Side-chain replacements in a minibinder against a Breoghania Hpt domain-containing protein

The binder covered a mostly helical surface of an Hpt domain-containing protein from Breoghania sp., where nonpolar side chains lay among glycines, serines, histidines and charged residues. The 90-residue minibinder met this surface with its strands and its second helix. All structures and changes in binding described here came from computation, not from measurement.

Target sequence: MSATGASSDSGKNGVPVDLAHLARHTFGDRGLQQEVLALFENQSAIWMERLKRAGDASELSEAAHSLKGSARGIGAWQVAELAERLEVDGKATVGRLSMLEGDKVPSQAARDLTRDLEEALGETNTFIKAFLEDSGSAAKGGEDGADMTLG

Starting binder sequence: SSRYRYSLFGFYLVRDDDDDTTHLFIIRYDEENKEYILTLYTDRNGEKEKTEFKAPNKEDLRKALRKIAKENNVDEDDVRSLEFLLELLR

Folding the sequences together gives this model.
Amino acid sequence: MSATGASSDSGKNGVPVDLAHLARHTFGDRGLQQEVLALFENQSAIWMERLKRAGDASELSEAAHSLKGSARGIGAWQVAELAERLEVDGKATVGRLSMLEGDKVPSQAARDLTRDLEEALGETNTFIKAFLEDSGSAAKGGEDGADMTLG
Amino acid sequence: SSRYRYSLFGFYLVRDDDDDTTHLFIIRYDEENKEYILTLYTDRNGEKEKTEFKAPNKEDLRKALRKIAKENNVDEDDVRSLEFLLELLR
């Protein structure tokens, strides 16, 4: 009733997963969509850990590349874009330092991008967790065949 | 969350901008049949194809992965990402 004022911000921008993309590339298989989303949290954590532990720009670029492929798989475009920028920065750093014959330490820009990426990933995984919990209820707010009497 | 274990162990999207082709690679293990499964959902400019490869062990699946990647001009960086995911199946 009067609570609709709270939903006036319901232009819920920033949905971090392009579900239409995911449906398209999984050929409409809803079970596969849910499995891929559920796996993304674990898979992205693996890539993020490698990224944060990377000792040089080459290792960082490789982890970023892997995260980009996983993010593109579910349509997590913000994560994918940041991962791509990090990958490009790492490759550029390797190229600039290759003639110096030294360790190719990640750039300051790479550290800033890594922080931004971690934040975007957290937002994406929070969305996925909520989405899967709703889907895991299988419908209707988790009650069998009975509507909640709210509407 | 589900009480069932997920059978999906890895997924990865490869995109080839030159011909508007995407491949969604899916790596699974079938506990009932004790076999590894690599599934590709390929979209070639709107033409969709699903293919599936089964192997009794990870090494045979890796060989299939490499063959498929070569046939589809998949970049080596993407192949390494896919192989890393395959190694996690332990």
């Amino acid at each position: 009733m009067s609570a609709t004022g709270a939903s006036s911000d319901s232009g819920k921008n920033g949905v971090p997963v392009d579900l239409a993309h995911l449906a398209r590339h999984t050929f409409g298989d809803r079970g596969l969509q849910q499995e891929v989303l559920a796996l993304f949290e674990n898979q992205s954590a693996i890539w993020m850990e490698r990224l944060k532990r990377a000792g040089d720009a080459s290792e960082l670029s490789e982890a970023a590349h892997s995260l980009k492929g996983s993010a593109r798989g579910i349509g997590a475009w913000q994560v994918a874009e940041l991962a791509e920028r990090l990958e490009v920065d790492g490759k550029a750093t390797v190229g600039r330092l290759s003639m110096l014959e030294g360790d190719k330490v990640p750039s300051q820009a790479a550290r800033d991008l890594t922080r931004d990426l971690e934040e975007a990933l957290g937002e994406t995984n929070t969305f996925i967790k909520a989405f899967l919990e709703d889907s895991g209820s299988a419908a209707k707010g988790g009650e069998d065949g009975a509507d909640m009497t709210l509407g | 969350s589900s009480r069932y274990r997920y059978s999906l162990f890895g997924f990865y999207l490869v995109r080839d901008d030159d011909d508007d082709t995407t491949h969604l690679f899916i790596i699974r293990y079938d506990e009932e049949n004790k076999e590894y499964i690599l599934t590709l959902y390929t979209d070639r400019n709107g033409e969709k194809e699903k293919t599936e490869f089964k192997a009794p062990n990870k090494e045979d699946l890796r060989k299939a992965l490499r063959k498929i990647a070569k046939e589809n001009n998949v970049d080596e960086d993407d192949v390494r990402s896919l192989e890393f995911l395959l190694e996690l199946l332990r």

The first candidate carried Phe11Met in the binder's first strand. Phe11 lay against target Val36, Leu39, Phe40, Gln43, Ser70 and Ile74, and its backbone hydrogen-bonded to Gln43. The replacement was expected to reduce affinity. Methionine kept that bond and reached much of the same patch, but lost the packing against Leu39 and Gln43. A flexible chain probably filled this site less well than a broad ring.

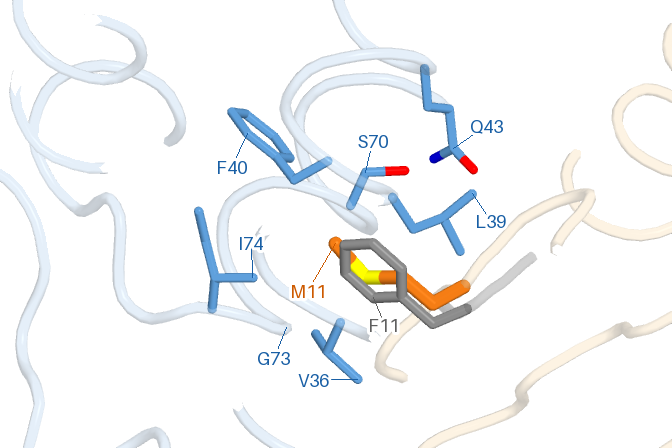
Phe11Met, with the old side chain in gray, the new in orange, and target residues including Val36, Leu39, Phe40 and Gln43 in blue. These views use one predicted model apiece and draw its polar contacts as dashes; the description keeps to bonds found in a majority of the models.

The second candidate combined Leu24Ser in the second strand with Asp78Gly in the second helix. Leu24 grazed target His25 and Thr26, while Asp78 hydrogen-bonded to target His65. Relative to the starting design, the pair was expected to reduce affinity greatly. The binder could not be placed reliably on the target. Losing nonpolar bulk, removing a hydrogen-bonding group or loosening the helix with glycine could each have contributed.

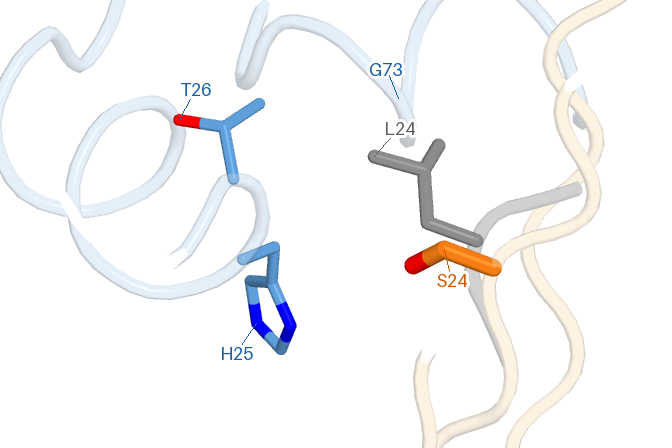
Leu24Ser, superimposed on the earlier design's pose, with target His25, Thr26 and Gly73.

Leu24Ile was next paired with Leu85Lys. Leu24 had only its light contacts, whereas Leu85, in the second helix, rested against target Gln43 and Trp47. A large reduction in affinity was expected. Ile24 remained marginal, and Lys85 lay against target Trp47 and Ser66. The binder shifted, losing the Leu8 contacts and the Phe11 backbone hydrogen bond. A charge beside the tryptophan was a plausible cause, although this candidate did not separate the replacements.

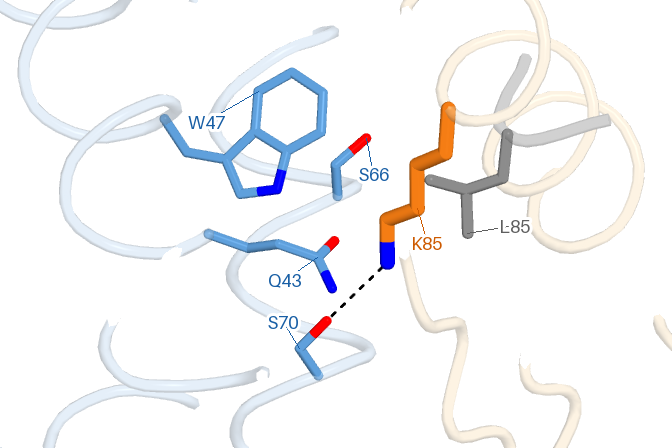
Leu85Lys with target Gln43, Trp47, Ser66 and Ser70.

Phe11Leu exchanged the ring lying on target Val36, Leu39 and Phe40 for a branched aliphatic group. This was expected to reduce affinity. In the altered pose, Leu11 only brushed target Ser70, and binder Phe9 met target Leu39. As with methionine, nonpolar character alone seemed insufficient without the size and shape of the ring.

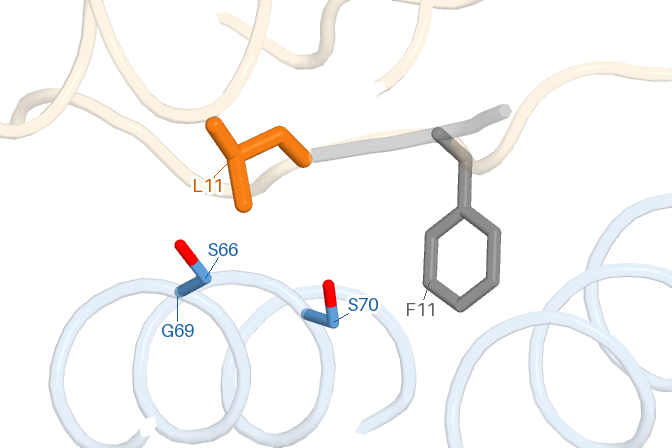
Phe11Leu, with the old binder superimposed on the new pose, beside target Ser66, Gly69 and Ser70.

Thr22Ile altered a second-strand residue that both touched and hydrogen-bonded to target His25. The candidate was expected to have lower affinity than the starting design. Isoleucine still touched the histidine but had no hydroxyl to bond with it, and the binder moved, giving up contacts at Leu8 and Tyr12 while gaining others. The hydrogen bond may have helped to position the sheet.

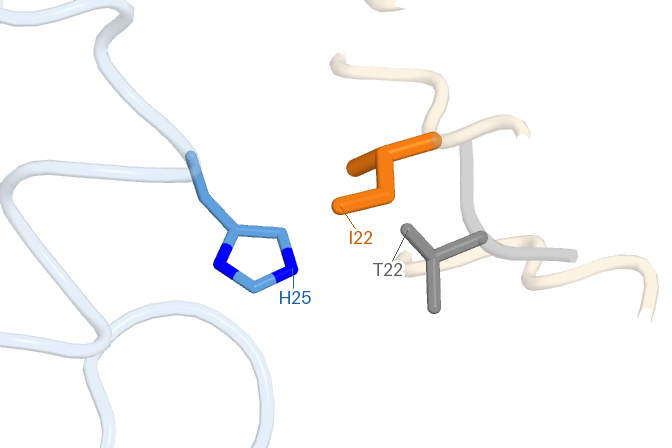
Thr22Ile with target His25.

Phe11Asp put a short acidic side chain in place of the ring that spanned the target patch around Val36, Phe40 and Ile74. It was expected to reduce affinity sharply. Asp11 found no stable partner, the pose changed, and binder Tyr12 left target Ser66 and Gly69. The cost of burying a carboxylate on a nonpolar surface probably explained why aspartate fared worse than methionine or leucine.

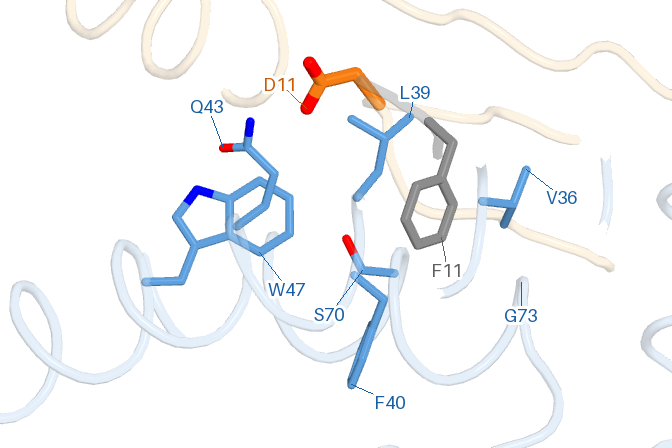
Phe11Asp with target residues including Val36, Leu39, Phe40 and Gln43.

Phe9Lys and Thr22Leu were introduced together. First-strand Phe9 skimmed target Leu39 and Gln43, and Thr22 supplied the hydrogen bond to target His25. The combination was expected to reduce affinity. Lys9 formed a salt bridge with target Glu35 and touched Leu39, while Leu22 lay against target Arg24 and His25 without the hydrogen bond. The binder shifted and shed the same Leu8 and Tyr12 contacts as with Thr22Ile, which suggested, without proving, a role for position 22.

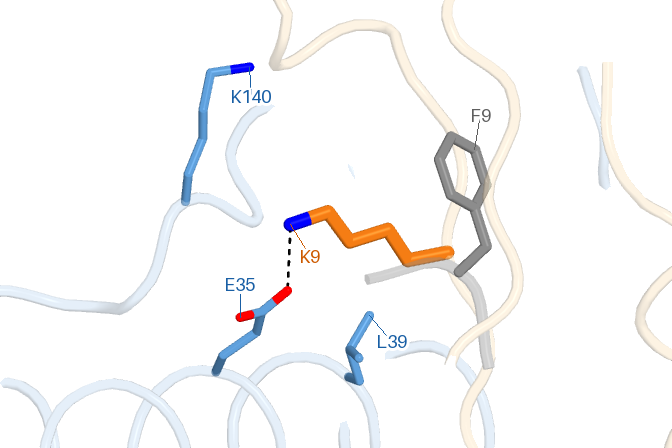
Phe9Lys with target Glu35, Leu39 and Lys140.

Arg15Glu and Asp77Ala were then made in the starting design. Arg15, in the first strand, sat near the like-charged target Arg72. Asp77, in the second helix, touched target His65 and formed a salt bridge with Lys91, but also lay near the target's acidic Glu87. The pair was expected to enhance affinity, and this candidate became the best design so far. Glu15 formed a salt bridge with Arg72, Ala77 kept the His65 contact, and binder Arg80 reached target Glu62. Relief of repulsion and the new charge pair probably outweighed the lost bridge, though neither replacement could be credited alone.

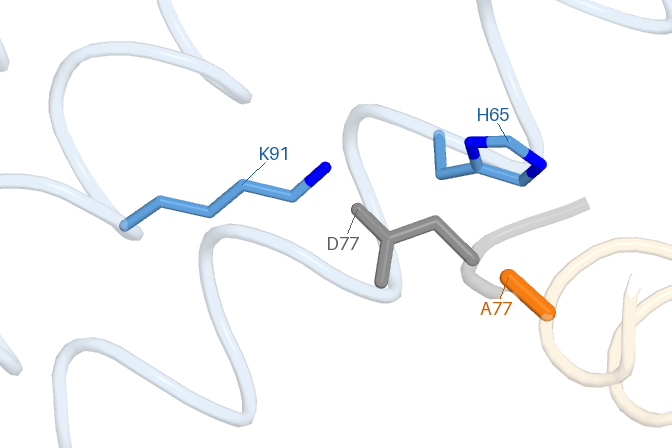
Asp77Ala with target His65 and Lys91.

With both carried forward, the next candidate added Leu24Val and Ser81Tyr. Leu24 now rested on target Thr26, and Ser81, in the second helix, touched and hydrogen-bonded to target Ser66. These replacements were expected to reduce affinity substantially. Val24 met target His25, while Tyr81 lay against target His65 and Ser66 and bonded to the latter's backbone. The pose changed, pulling binder Phe11 off target Leu39 and Phe40. Tyrosine may have been too bulky for this close approach, but an effect of valine could not be excluded.

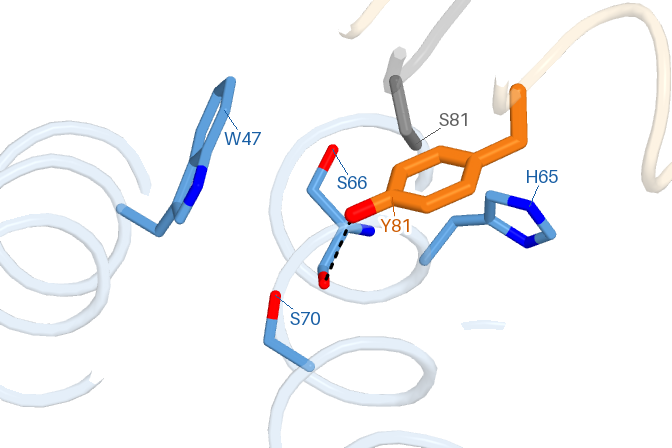
Ser81Tyr with target Trp47, His65, Ser66 and Ser70.

Leu13Tyr changed a first-strand residue that contacted target His25, Arg72 and Gly73 in the best design so far. The replacement was expected to enhance affinity and was retained alongside Glu15 and Ala77. Tyrosine preserved those contacts and extended to target His21. Neighboring binder Tyr12 gained a hydrogen bond to the backbone of target His65, although Leu8 and Phe11 lost some packing. The longer, flat side chain probably covered the surface between the glycine and the histidines more fully.

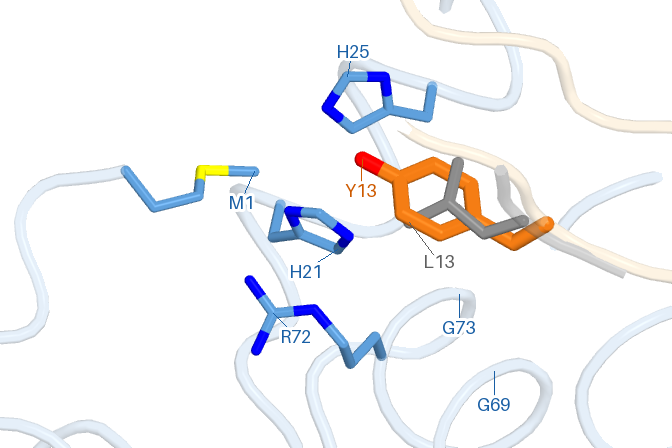
Leu13Tyr with target residues including His21, His25, Arg72 and Gly73.

Tyr13Ile was combined with Phe84Asn, replacing both that tyrosine and a second-helix ring that lay against target Trp47 and Arg50. Expected affinity fell steeply. Ile13 retained target His25 and Gly73 but not His21 or Arg72, and Asn84 traded the ring's contacts for a hydrogen bond to target Glu62. The binder moved and its Glu15 salt bridge broke. Loss of aromatic surface at either position, or both, was the likely cause.

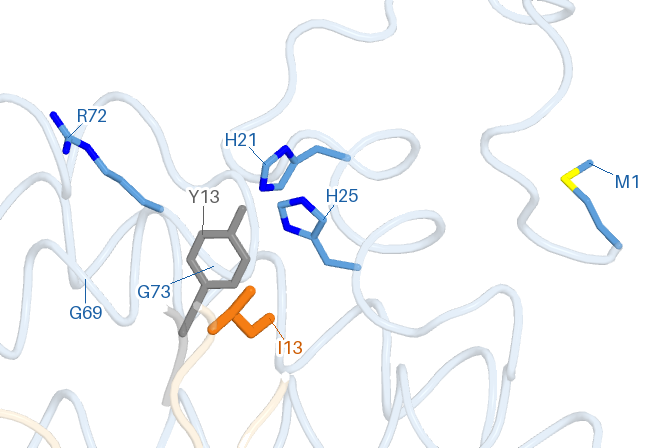
Tyr13Ile with target residues including His21, His25, Arg72 and Gly73.

Asp43Glu lengthened a third-strand side chain that just reached target Arg24. Affinity was expected to stay about the same, and the replacement was not kept. Glutamate made only glancing contact with target Arg24 and His25, consistent with a peripheral site where the same charge on a longer chain mattered little.

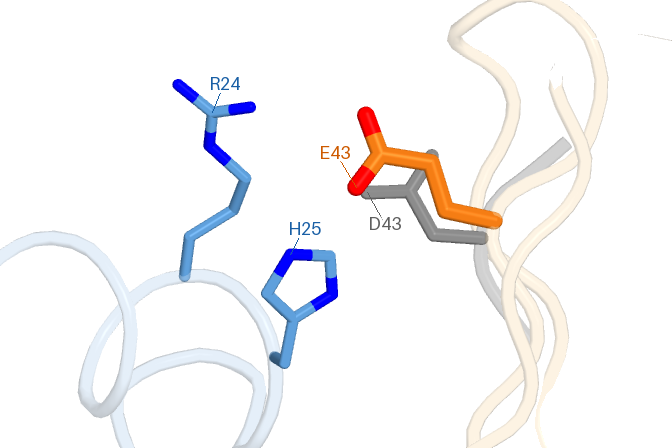
Asp43Glu with target Arg24 and His25.

Leu85Phe placed a ring where leucine met target Gln43 and Trp47. It was expected to reduce affinity. Phenylalanine touched the same residues, so the local contacts did not explain the result. Binder Tyr12 did lose its hydrogen bond to target His65, perhaps because the added bulk subtly disturbed the fit.

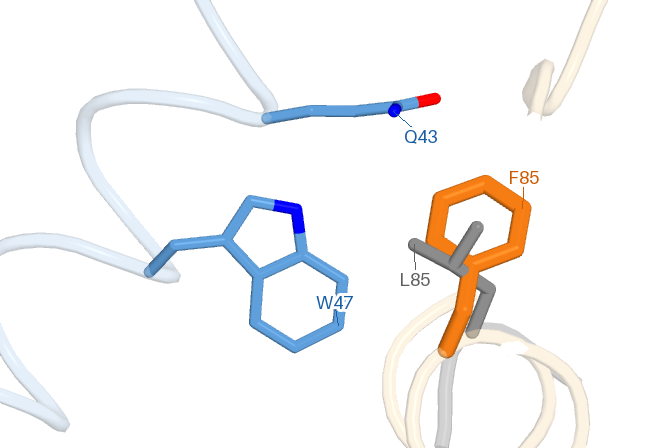
Leu85Phe with target Gln43 and Trp47.

Glu49Lys reversed the charge of a fourth-strand residue in faint contact with target Phe27. No appreciable change in affinity was expected, and Glu49 stayed. Lysine was just as loosely associated with Phe27, and apparently neither charge had a partner on the target.

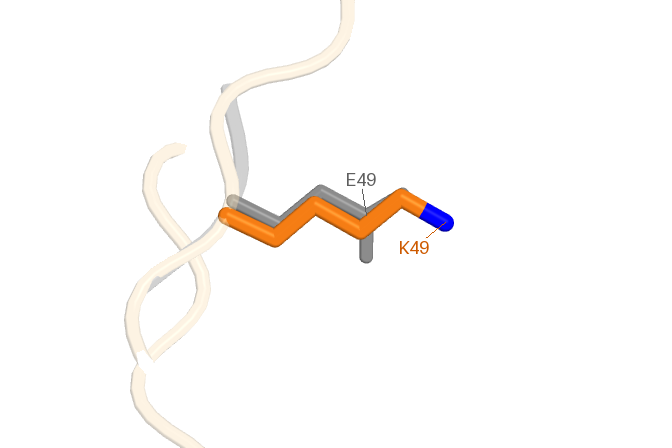
Glu49Lys, with no target residue near enough to be drawn.

Gly10Ala added a methyl group in the first strand, where glycine lay at the fringe of target Leu39 and Gln43. This was expected to leave affinity essentially unchanged and was not carried forward. Alanine made the same slight contacts, suggesting that the methyl neither filled a cavity nor caused a clash.

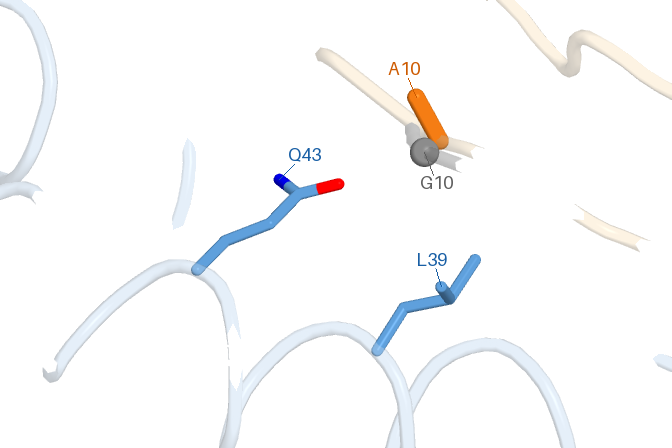
Gly10Ala with target Leu39 and Gln43.

Leu85Lys was made on its own in the best design so far, again removing the leucine beside target Gln43 and Trp47. It was expected to reduce affinity severely. Lysine kept only the Trp47 contact, and the binder shifted so that its Phe11 left target Val36, Leu39 and Phe40. Lysine alone was therefore enough for a large predicted loss. Together with the phenylalanine result, this suggested a site suited to an uncharged side chain of leucine's size.

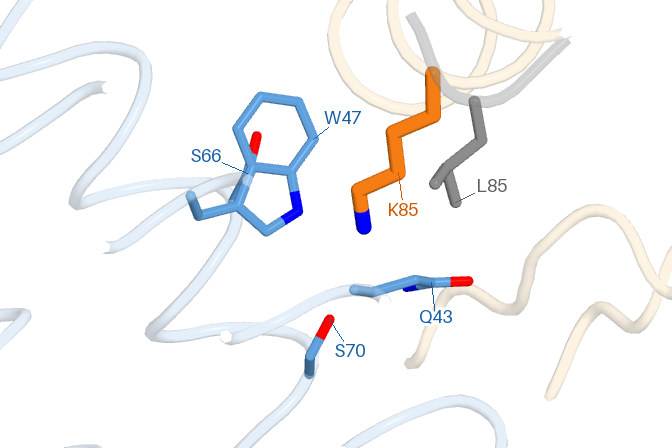
Leu85Lys beside target Gln43, Trp47, Ser66 and Ser70.

Gly10Ala and Glu49Lys were also combined, at positions that lightly touched target Leu39 and Gln43, and target Phe27, respectively. Expected affinity was about that of the best design so far, and neither replacement was adopted. Both new residues remained marginal to the interface, with no sign that they cooperated.

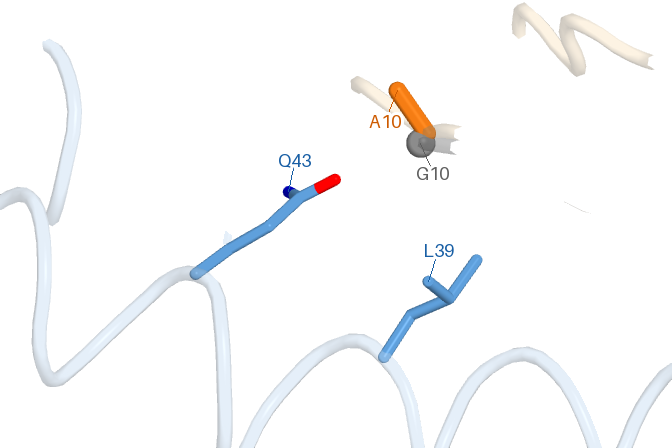
Gly10Ala beside target Leu39 and Gln43.

The best design overall carried Leu13Tyr, Arg15Glu and Asp77Ala. Together these were expected to enhance affinity greatly over the starting design, and the interface was modelled with confidence.

Final binder sequence: SSRYRYSLFGFYYVEDDDDDTTHLFIIRYDEENKEYILTLYTDRNGEKEKTEFKAPNKEDLRKALRKIAKENNVDEADVRSLEFLLELLR

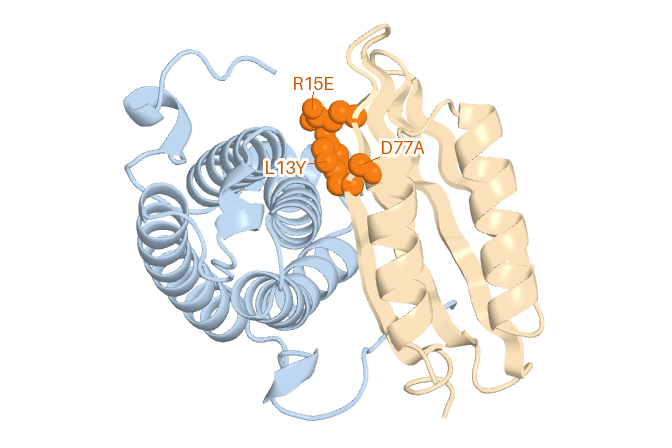
The final complex, with the target in pale blue, the binder in pale orange and the side chains that differ from the start as orange spheres.

The predictions favored aromatic residues on the binder's first strand: phenylalanine at 11 on the target's Val36, Leu39, Phe40 and Ile74 patch, and tyrosine at 13 across target His21, His25, Arg72 and Gly73. They also favored a hydrogen-bonding threonine at 22 beside target His25 and leucine at 85 against target Gln43 and Trp47. Glutamate at 15, facing target Arg72, and neutral alanine at 77 were favored as a pair. Binder Leu24, Asp78, Ser81 and Phe84 appeared worth preserving, although they were replaced only in combinations. The changes to avoid, by these predictions, were a nonaromatic or acidic residue at 11, loss of the hydroxyl at 22, and a positive charge or a larger ring at 85, while the replacements tried at 10, 43 and 49 made little difference.